# Fitting a minibinder to ribosomal protein eS6

A lysine on a surface loop offers a binder several things at once: a positive charge to pair with, a long hydrocarbon stem to lean on, and hydrogen bonds. One such lysine marks this site on the target, small ribosomal subunit protein eS6 from Halobacteria. All structures and binding effects described here are computed, not measured.

Target sequence: MASFTVVVGDPDSGASYQLEAEEQDANRFLGKSIGEEVDGGAVGLDGYTLEITGGSDEAGRPLNETVAGSNLKEVLMSGRQTGYKPKRDGERRRITVRGREIGDTVAQVNAAVVDRGNTSVEELLGLADGDDDADE

Starting 64-residue minibinder: RRYRVPNAMRLTEDMTLEELQEFARRFPFANNGLYRLLMESDMTAEEFREFFRSQGMYPVPPPR

This is the structural model for those sequences.
Amino acid sequence: MASFTVVVGDPDSGASYQLEAEEQDANRFLGKSIGEEVDGGAVGLDGYTLEITGGSDEAGRPLNETVAGSNLKEVLMSGRQTGYKPKRDGERRRITVRGREIGDTVAQVNAAVVDRGNTSVEELLGLADGDDDADE
Amino acid sequence: RRYRVPNAMRLTEDMTLEELQEFARRFPFANNGLYRLLMESDMTAEEFREFFRSQGMYPVPPPR
């Protein structure tokens, strides 16, 4: 069974949530690629739809949407992209990236909310009372 | 205190470069390769915000 962190961004609130997907919930991501949708129930967001926007593997290599499959590839990066910022215009570097498909080597998936459910994200995650002080 | 539980952090349009770097340090970009790239680059605050948008993390206006 796969297990990884899912970072979900909510564009309406600006909040990003670090969530976990394990076992059968993680299986909902396997085989999907950057740009594809996943049911938010996989991370506790029932009724939501998420779009995979990126990720990184266990060694920290970013997933790259231009590379098919789930294997490593060296790519010649130009311009601003995930995993690369040129120090000046026209600079290019060879960067090792992972293919866009989520597989069992992925440690983190980044996603964004594209369809909202009826209940707020904070309420679904148990954060809705606004109290972020810890009880002793 | 676990606080400020790292499960959720808000990104706003008025964050300074230092605040954006701290966001990247604490939030999941600490998964080594992306974290290092963000911390070692000469990005401006706007470039950091653009990067975060590309990852699905959209800054919002600060609350009033």

At the start, binder residues 7 to 11 form a strand that pairs with the target backbone from Gly14 to Gln18. Binder Leu34 rests on target Pro62, and binder Glu47 makes salt bridges with target Arg80 and that lysine, Lys85.

Each round makes substitutions in the template, meaning the best design so far, and is compared with it. Substitutions always refer to the binder.

## Round 1

What does Phe29Leu + Asn31Asp do in the loop before the second helix?

Prediction: The pair is computed to be neutral, so the template stays. Phe29 only grazes target Asn110, while Leu29 settles against target Gln108. Residue 31 skims the area around target Gly60 as either amide or acid. Neither original side chain is closely engaged in this pose, which may explain the tolerance.

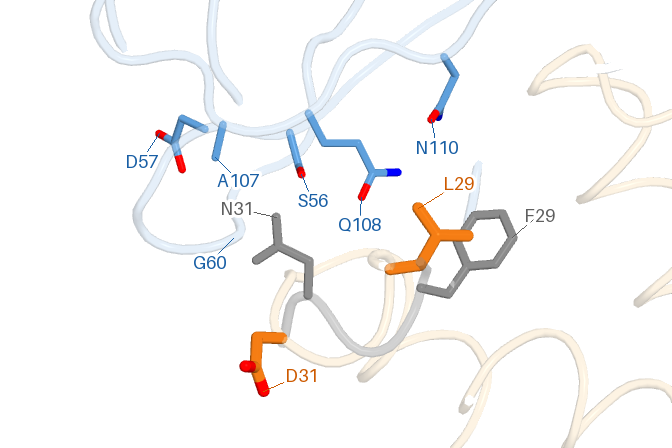
Phe29Leu + Asn31Asp near target Gly60, Gln108 and Asn110, with old side chains gray, new ones orange and target residues blue. Only one of the repeated predictions is pictured each time, with dashes for its possible hydrogen bonds; a bond that most other predictions lack is treated as absent in the text.

## Round 2

How does the binder's strand respond to Met9Asn?

Prediction: The substitution is predicted to be harmless but brings no gain, and it is not kept. Met9 hydrogen-bonds to target Ser16 backbone to backbone, something asparagine could also do in principle. The variant has no reliable pose, however, so whether the bond survives is unknown.

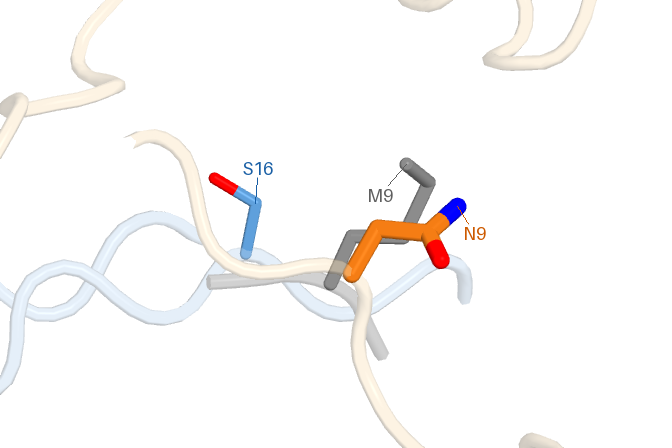
Met9Asn beside target Ser16.

## Round 3

What follows from Asn7Ser + Leu11His + Asn32Val?

Prediction: The modelled interaction gets weaker, and the template is unchanged. Asn7 and Leu11 pair with the backbone of target Gln18 and Gly14, while loop residue Asn32 brushes target Gly60. Altering both ends of the pairing may unsettle the strand, but the new pose is too uncertain to show this or to single out a substitution.

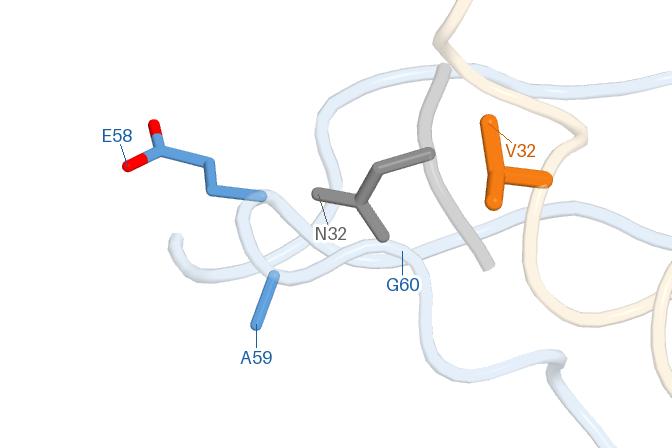
Asn32Val near target Glu58, Ala59 and Gly60.

## Round 4

Does Tyr3Arg, near the binder's N-terminus, make a difference?

Prediction: The predicted effect is positive, and this design becomes the template. Tyr3 has no lasting contact with the target, and Arg3 only just reaches target Leu125. Elsewhere, binder Pro6 gains contact with target Leu127 and binder Met57 leaves target Ser16. An extra positive charge may suit this acidic target, though the contacts do not explain the gain.

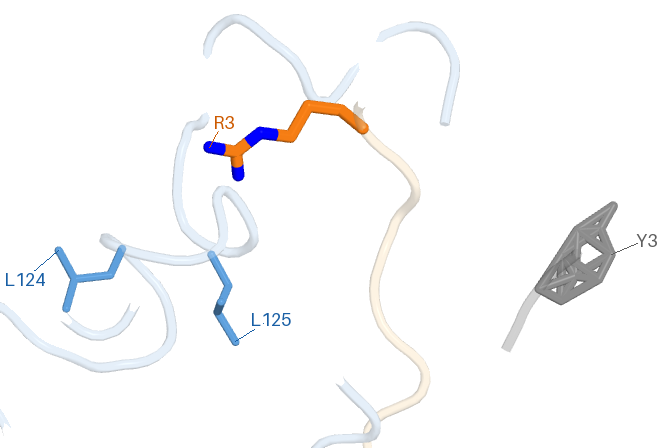
Tyr3Arg near target Leu124 and Leu125, with the old binder laid onto the new pose.

## Round 5

How does the design fare with Phe29His + Arg36Ala + Ser54Ala?

Prediction: This combination is computed to be unfavorable and is dropped. In the template, Phe29 now lies against target Val7 and Asn110. Arg36, in the second helix, grazes target Ala59, and Ser54, in the third, touches target Thr82. The substitutions make one ring more polar and trim two side chains, but without a trustworthy pose the cause stays open.

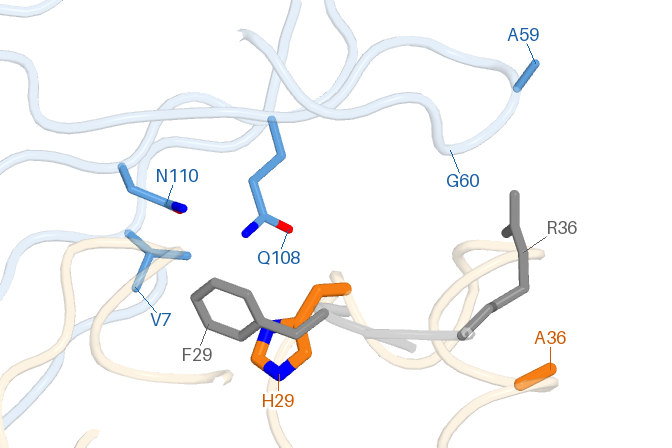
Phe29His + Arg36Ala near target Val7, Ala59 and Asn110.

## Round 6

What happens when Pro28Gly swaps the most constrained residue for the most flexible?

Prediction: The modelled interaction gets stronger, so Gly28 is carried forward. Pro28 rests on target Gln18, whereas glycine makes only glancing contact with Gln18 and Gln108. The backbones of binder Arg26 and Phe27 now hydrogen-bond to those two glutamines, respectively, although binder Asn7 stops leaning on Gln18. Removing the ring probably lets this turn bring its backbone within reach of the target's amides.

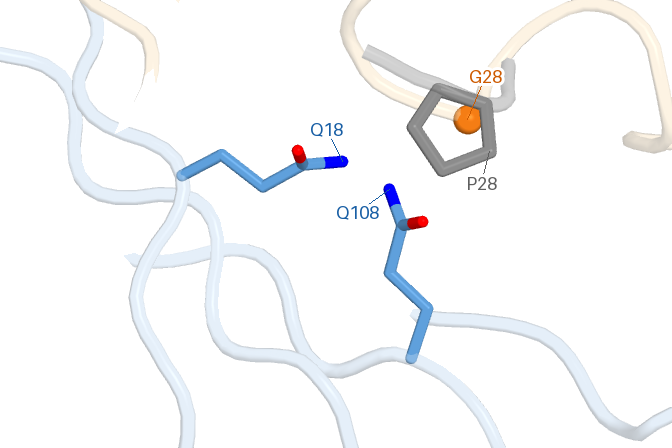
Pro28Gly between target Gln18 and Gln108.

## Round 7

Where does Leu11Phe + Leu34Met lead?

Prediction: The pair is predicted to be harmful, and the template stands. Phe11 retains the strand's backbone bond to target Gly14. In the second helix, Leu34 touches target Pro62 and Ile95, and Met34 adds target Met77 and Gly83. The contacts do not account for the loss, which could come from either substitution. Touching more of the target is no guarantee of a better design.

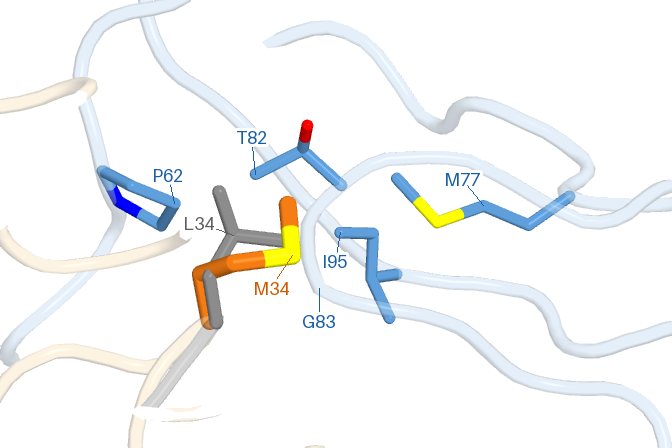
Leu34Met among target Pro62, Met77, Gly83 and Ile95.

## Round 8

What is the effect of Pro6Arg + Asp42Tyr?

Prediction: The result is computed to be favorable, and both substitutions enter the template. Pro6 lies on target Leu19 and Leu125. Arg6 instead pairs with the backbone of target Gln18 and forms a salt bridge with target Glu20, while binder Val5 takes over the two leucines. Loop residue 42 loses its backbone bond to target Lys85.

Arginine supplies both a charge and the backbone NH that proline lacks, making it the likelier contributor, but it is not tested alone.

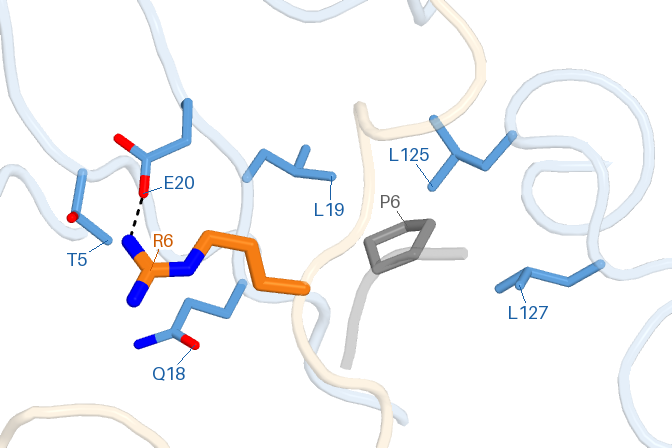
Pro6Arg beside target Gln18, Leu19, Glu20 and Leu125.

## Round 9

What does Leu34Asp do in the second helix?

Prediction: The predicted effect is negative, so Leu34 stays. In this template, leucine sits on target Pro62 and Gly83, while aspartate holds no stable contact. Binder Tyr35 moves onto Pro62, but binder Glu40 loses its salt bridge with target Arg93 and binder Arg26 its bond to target Gln18. A short, charged side chain probably prefers water to this nonpolar patch.

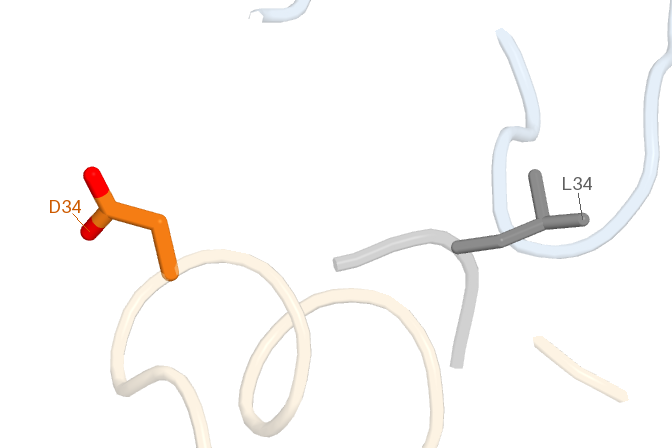
Leu34Asp, with the old binder laid onto the new pose.

## Round 10

How does Phe29Leu + Gly33Glu compare with the template?

Prediction: Modelled binding weakens, and neither substitution is retained. Phe29 rests on target Val7 and Asn110, but Leu29 only brushes Gln108 and Asn110. Helix residue 33 keeps its backbone bond to target Gly60, and its new side chain meets Gly60 and Arg61. Binder Met57 slips off target Val8 and Gly9. Leu29 was tolerated in round 1, but with a different template and partner, so Glu33 cannot be blamed alone.

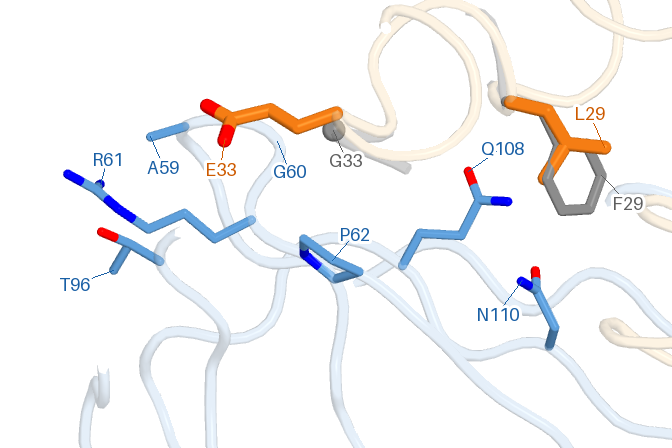
Phe29Leu + Gly33Glu near target Gly60, Arg61, Gln108 and Asn110.

## Round 11

What comes of Leu34Phe?

Prediction: The computed effect is about nil, leaving the template as it is. The ring keeps target Pro62, gives up Gly83 and reaches Met77, Ile95 and Val97. Binder Asn31 gains a hydrogen bond to the backbone of target Glu58, while binder Glu47 loses its salt bridge with target Arg80. These gains and losses may cancel.

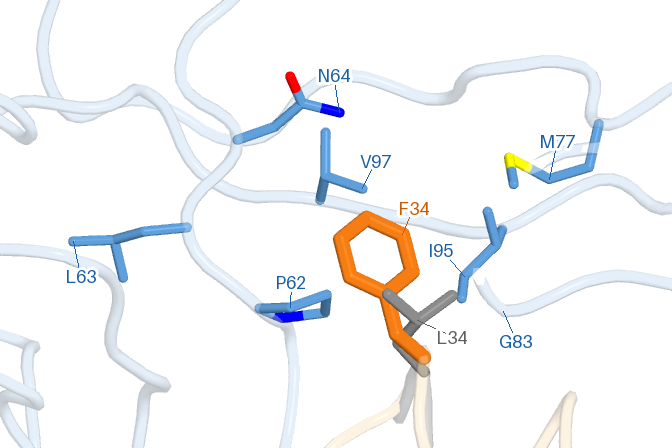
Leu34Phe among target Pro62, Met77, Ile95 and Val97.

## Round 12

How do the loops take Phe29Tyr + Met43Ile + Met57Phe?

Prediction: The set is computed to be unfavorable and is left behind. Tyr29 trades packing on target Val7 and Asn110 for a hydrogen bond to Asn110, and binder Gln55 loses its own bond to that residue. Met43 lies on target Gly83 and Lys85, whereas Ile43 hardly reaches Lys85. Phe57 keeps target Val7 and Asn110 but exchanges Val8 and Gly9 for Ser16. Binder Glu47 also parts from target Arg80. Any of these shifts could contribute.

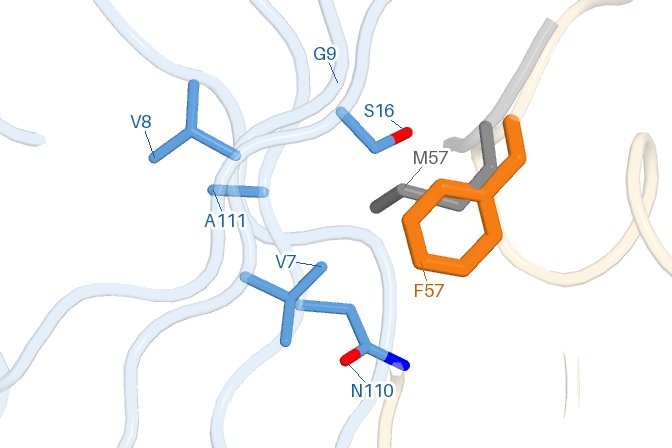
Met57Phe near target Val7, Val8, Gly9, Ser16 and Asn110.

## Round 13

What happens when Phe29Gly puts a second glycine beside Gly28?

Prediction: The modelled interaction gets much weaker, and Phe29 stays. Gly29 makes a backbone hydrogen bond to target Gln108 but has no side chain to cover Val7 and Asn110. The next helix also suffers: binder Gly33 loses its bond to target Gly60, and binder Leu37 and Leu38 leave target Tyr84 and Gly83. The ring may help position that helix, and consecutive glycines may leave the loop too loose.

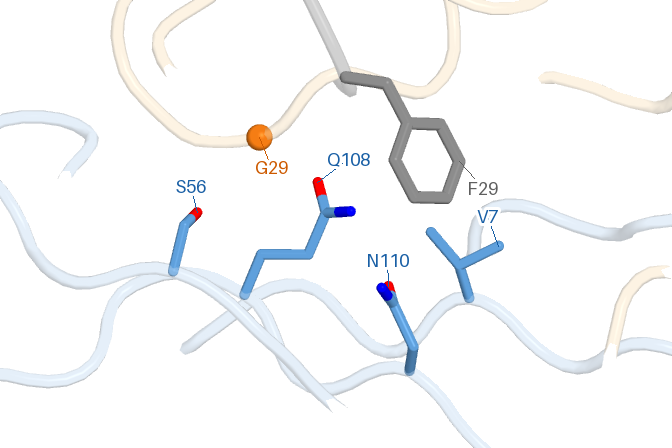
Phe29Gly near target Val7, Gln108 and Asn110.

## Round 14

Does the hydroxyl added by Phe51Tyr matter in the third helix?

Prediction: It is predicted to be harmful, so the template holds. Phe51 grazes target Thr82, and Tyr51 grazes Gly83 without a hydrogen bond to the target. Binder Glu40 gains a backbone bond to target Lys87, but binder Glu47 loses target Arg80 and binder Val5 loses target Leu127. The longer, more polar side chain may nudge the helices out of place.

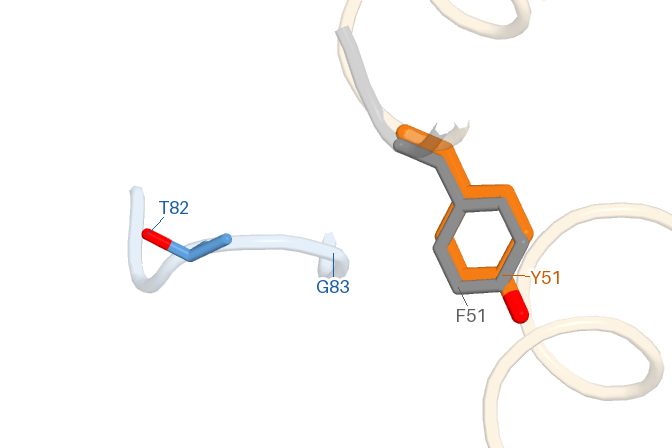
Phe51Tyr beside target Thr82 and Gly83.

## Round 15

What results from Leu34Phe + Met43Ala + Phe51Leu?

Prediction: Together they are predicted to be helpful, and all three join the template. Phe34 keeps target Pro62 and Gly83 and adds Met77 and Ile95. Ala43 gives up most of methionine's contact with target Gly83 and Lys85, and Leu51 lightly touches Thr82 and Gly83. Binder Leu38 gains target Tyr84 and binder Tyr42 makes a backbone bond to Lys85, though binder Phe29 leaves target Val7.

Since Leu34Phe alone is neutral on the same template, the gain needs at least one of its partners. Smaller side chains may let the helices settle closer to this target loop.

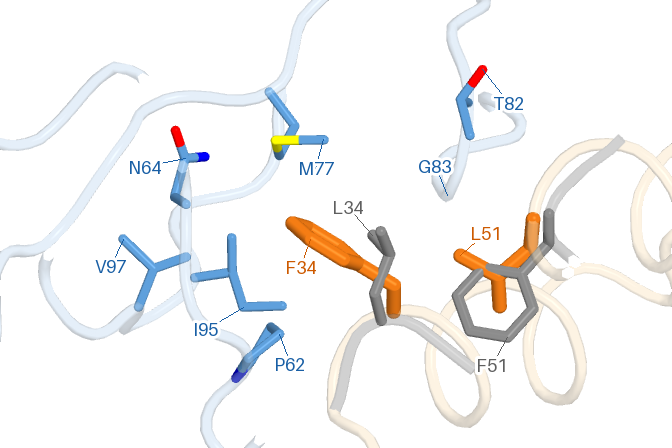
Leu34Phe + Phe51Leu near target Pro62, Met77, Thr82, Gly83 and Ile95.

## Round 16

How does the second helix respond to Phe34Met + Ser41Glu?

Prediction: The predicted effect is strongly negative, and the template is retained. Met34 holds target Pro62 and Gly83 but lacks the ring's contact with Met77 and Ile95. Ser41 nestles against target Lys85 and hydrogen-bonds to its backbone, whereas Glu41 loses both interactions and lies on Lys87. Binder Leu38 also leaves target Tyr84. Poorer nonpolar packing and the lost bond are both plausible causes, and this round cannot separate them.

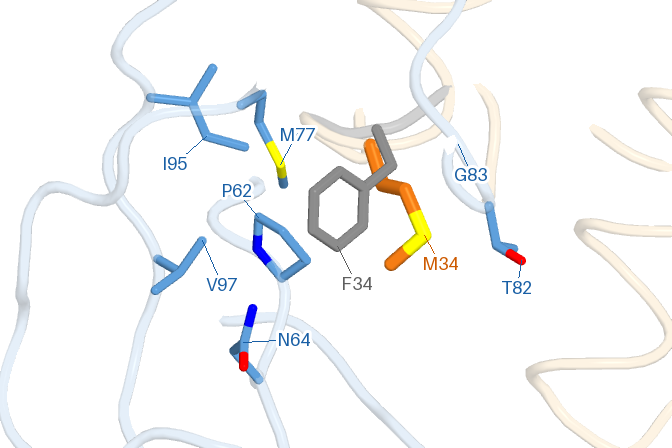
Phe34Met among target Pro62, Met77, Gly83 and Ile95.

## What this target wants

The best design is that of round 15, which carries Tyr3Arg + Pro6Arg + Pro28Gly + Leu34Phe + Asp42Tyr + Met43Ala + Phe51Leu. It is predicted to bind far better than the starting design, and its modelled interface is a confident one.

Final sequence: RRRRVRNAMRLTEDMTLEELQEFARRFGFANNGFYRLLMESYATAEEFRELFRSQGMYPVPPPR

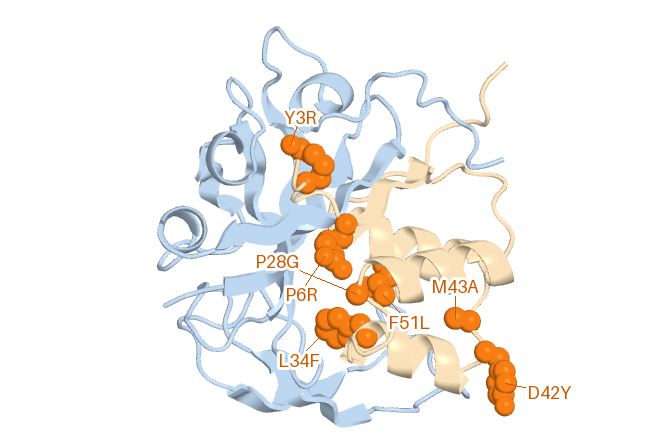
The final complex, with the target pale blue, the binder pale orange and side chains that differ from the start as orange spheres.

The predictions favor a binder strand, residues 6 to 11, that pairs with the target backbone from Gly14 to Gln18. Arginine suits binder position 6, facing target Glu20, and also position 3, for less clear reasons. In the following loop, they favor glycine at binder position 28 next to a bulky nonpolar residue at 29, with phenylalanine on target Asn110 the best supported.

Binder position 34 calls for a nonpolar side chain against target Pro62, Met77, Gly83 and Ile95. Phenylalanine does best there when accompanied by the smaller Ala43 and Leu51. Around this patch, the best model uses binder Ser41 to bond to the backbone of target Lys85, and binder Glu40, Glu47 and Glu50 to pair with target Arg93, Lys85 and Arg80.

The substitutions to avoid, as computed one at a time, are glycine at binder position 29, aspartate at 34 and tyrosine at 51. Methionine at 34, glutamate at 33 or 41, and replacements for Leu11 also appear only in designs predicted to be weaker, but always alongside other substitutions.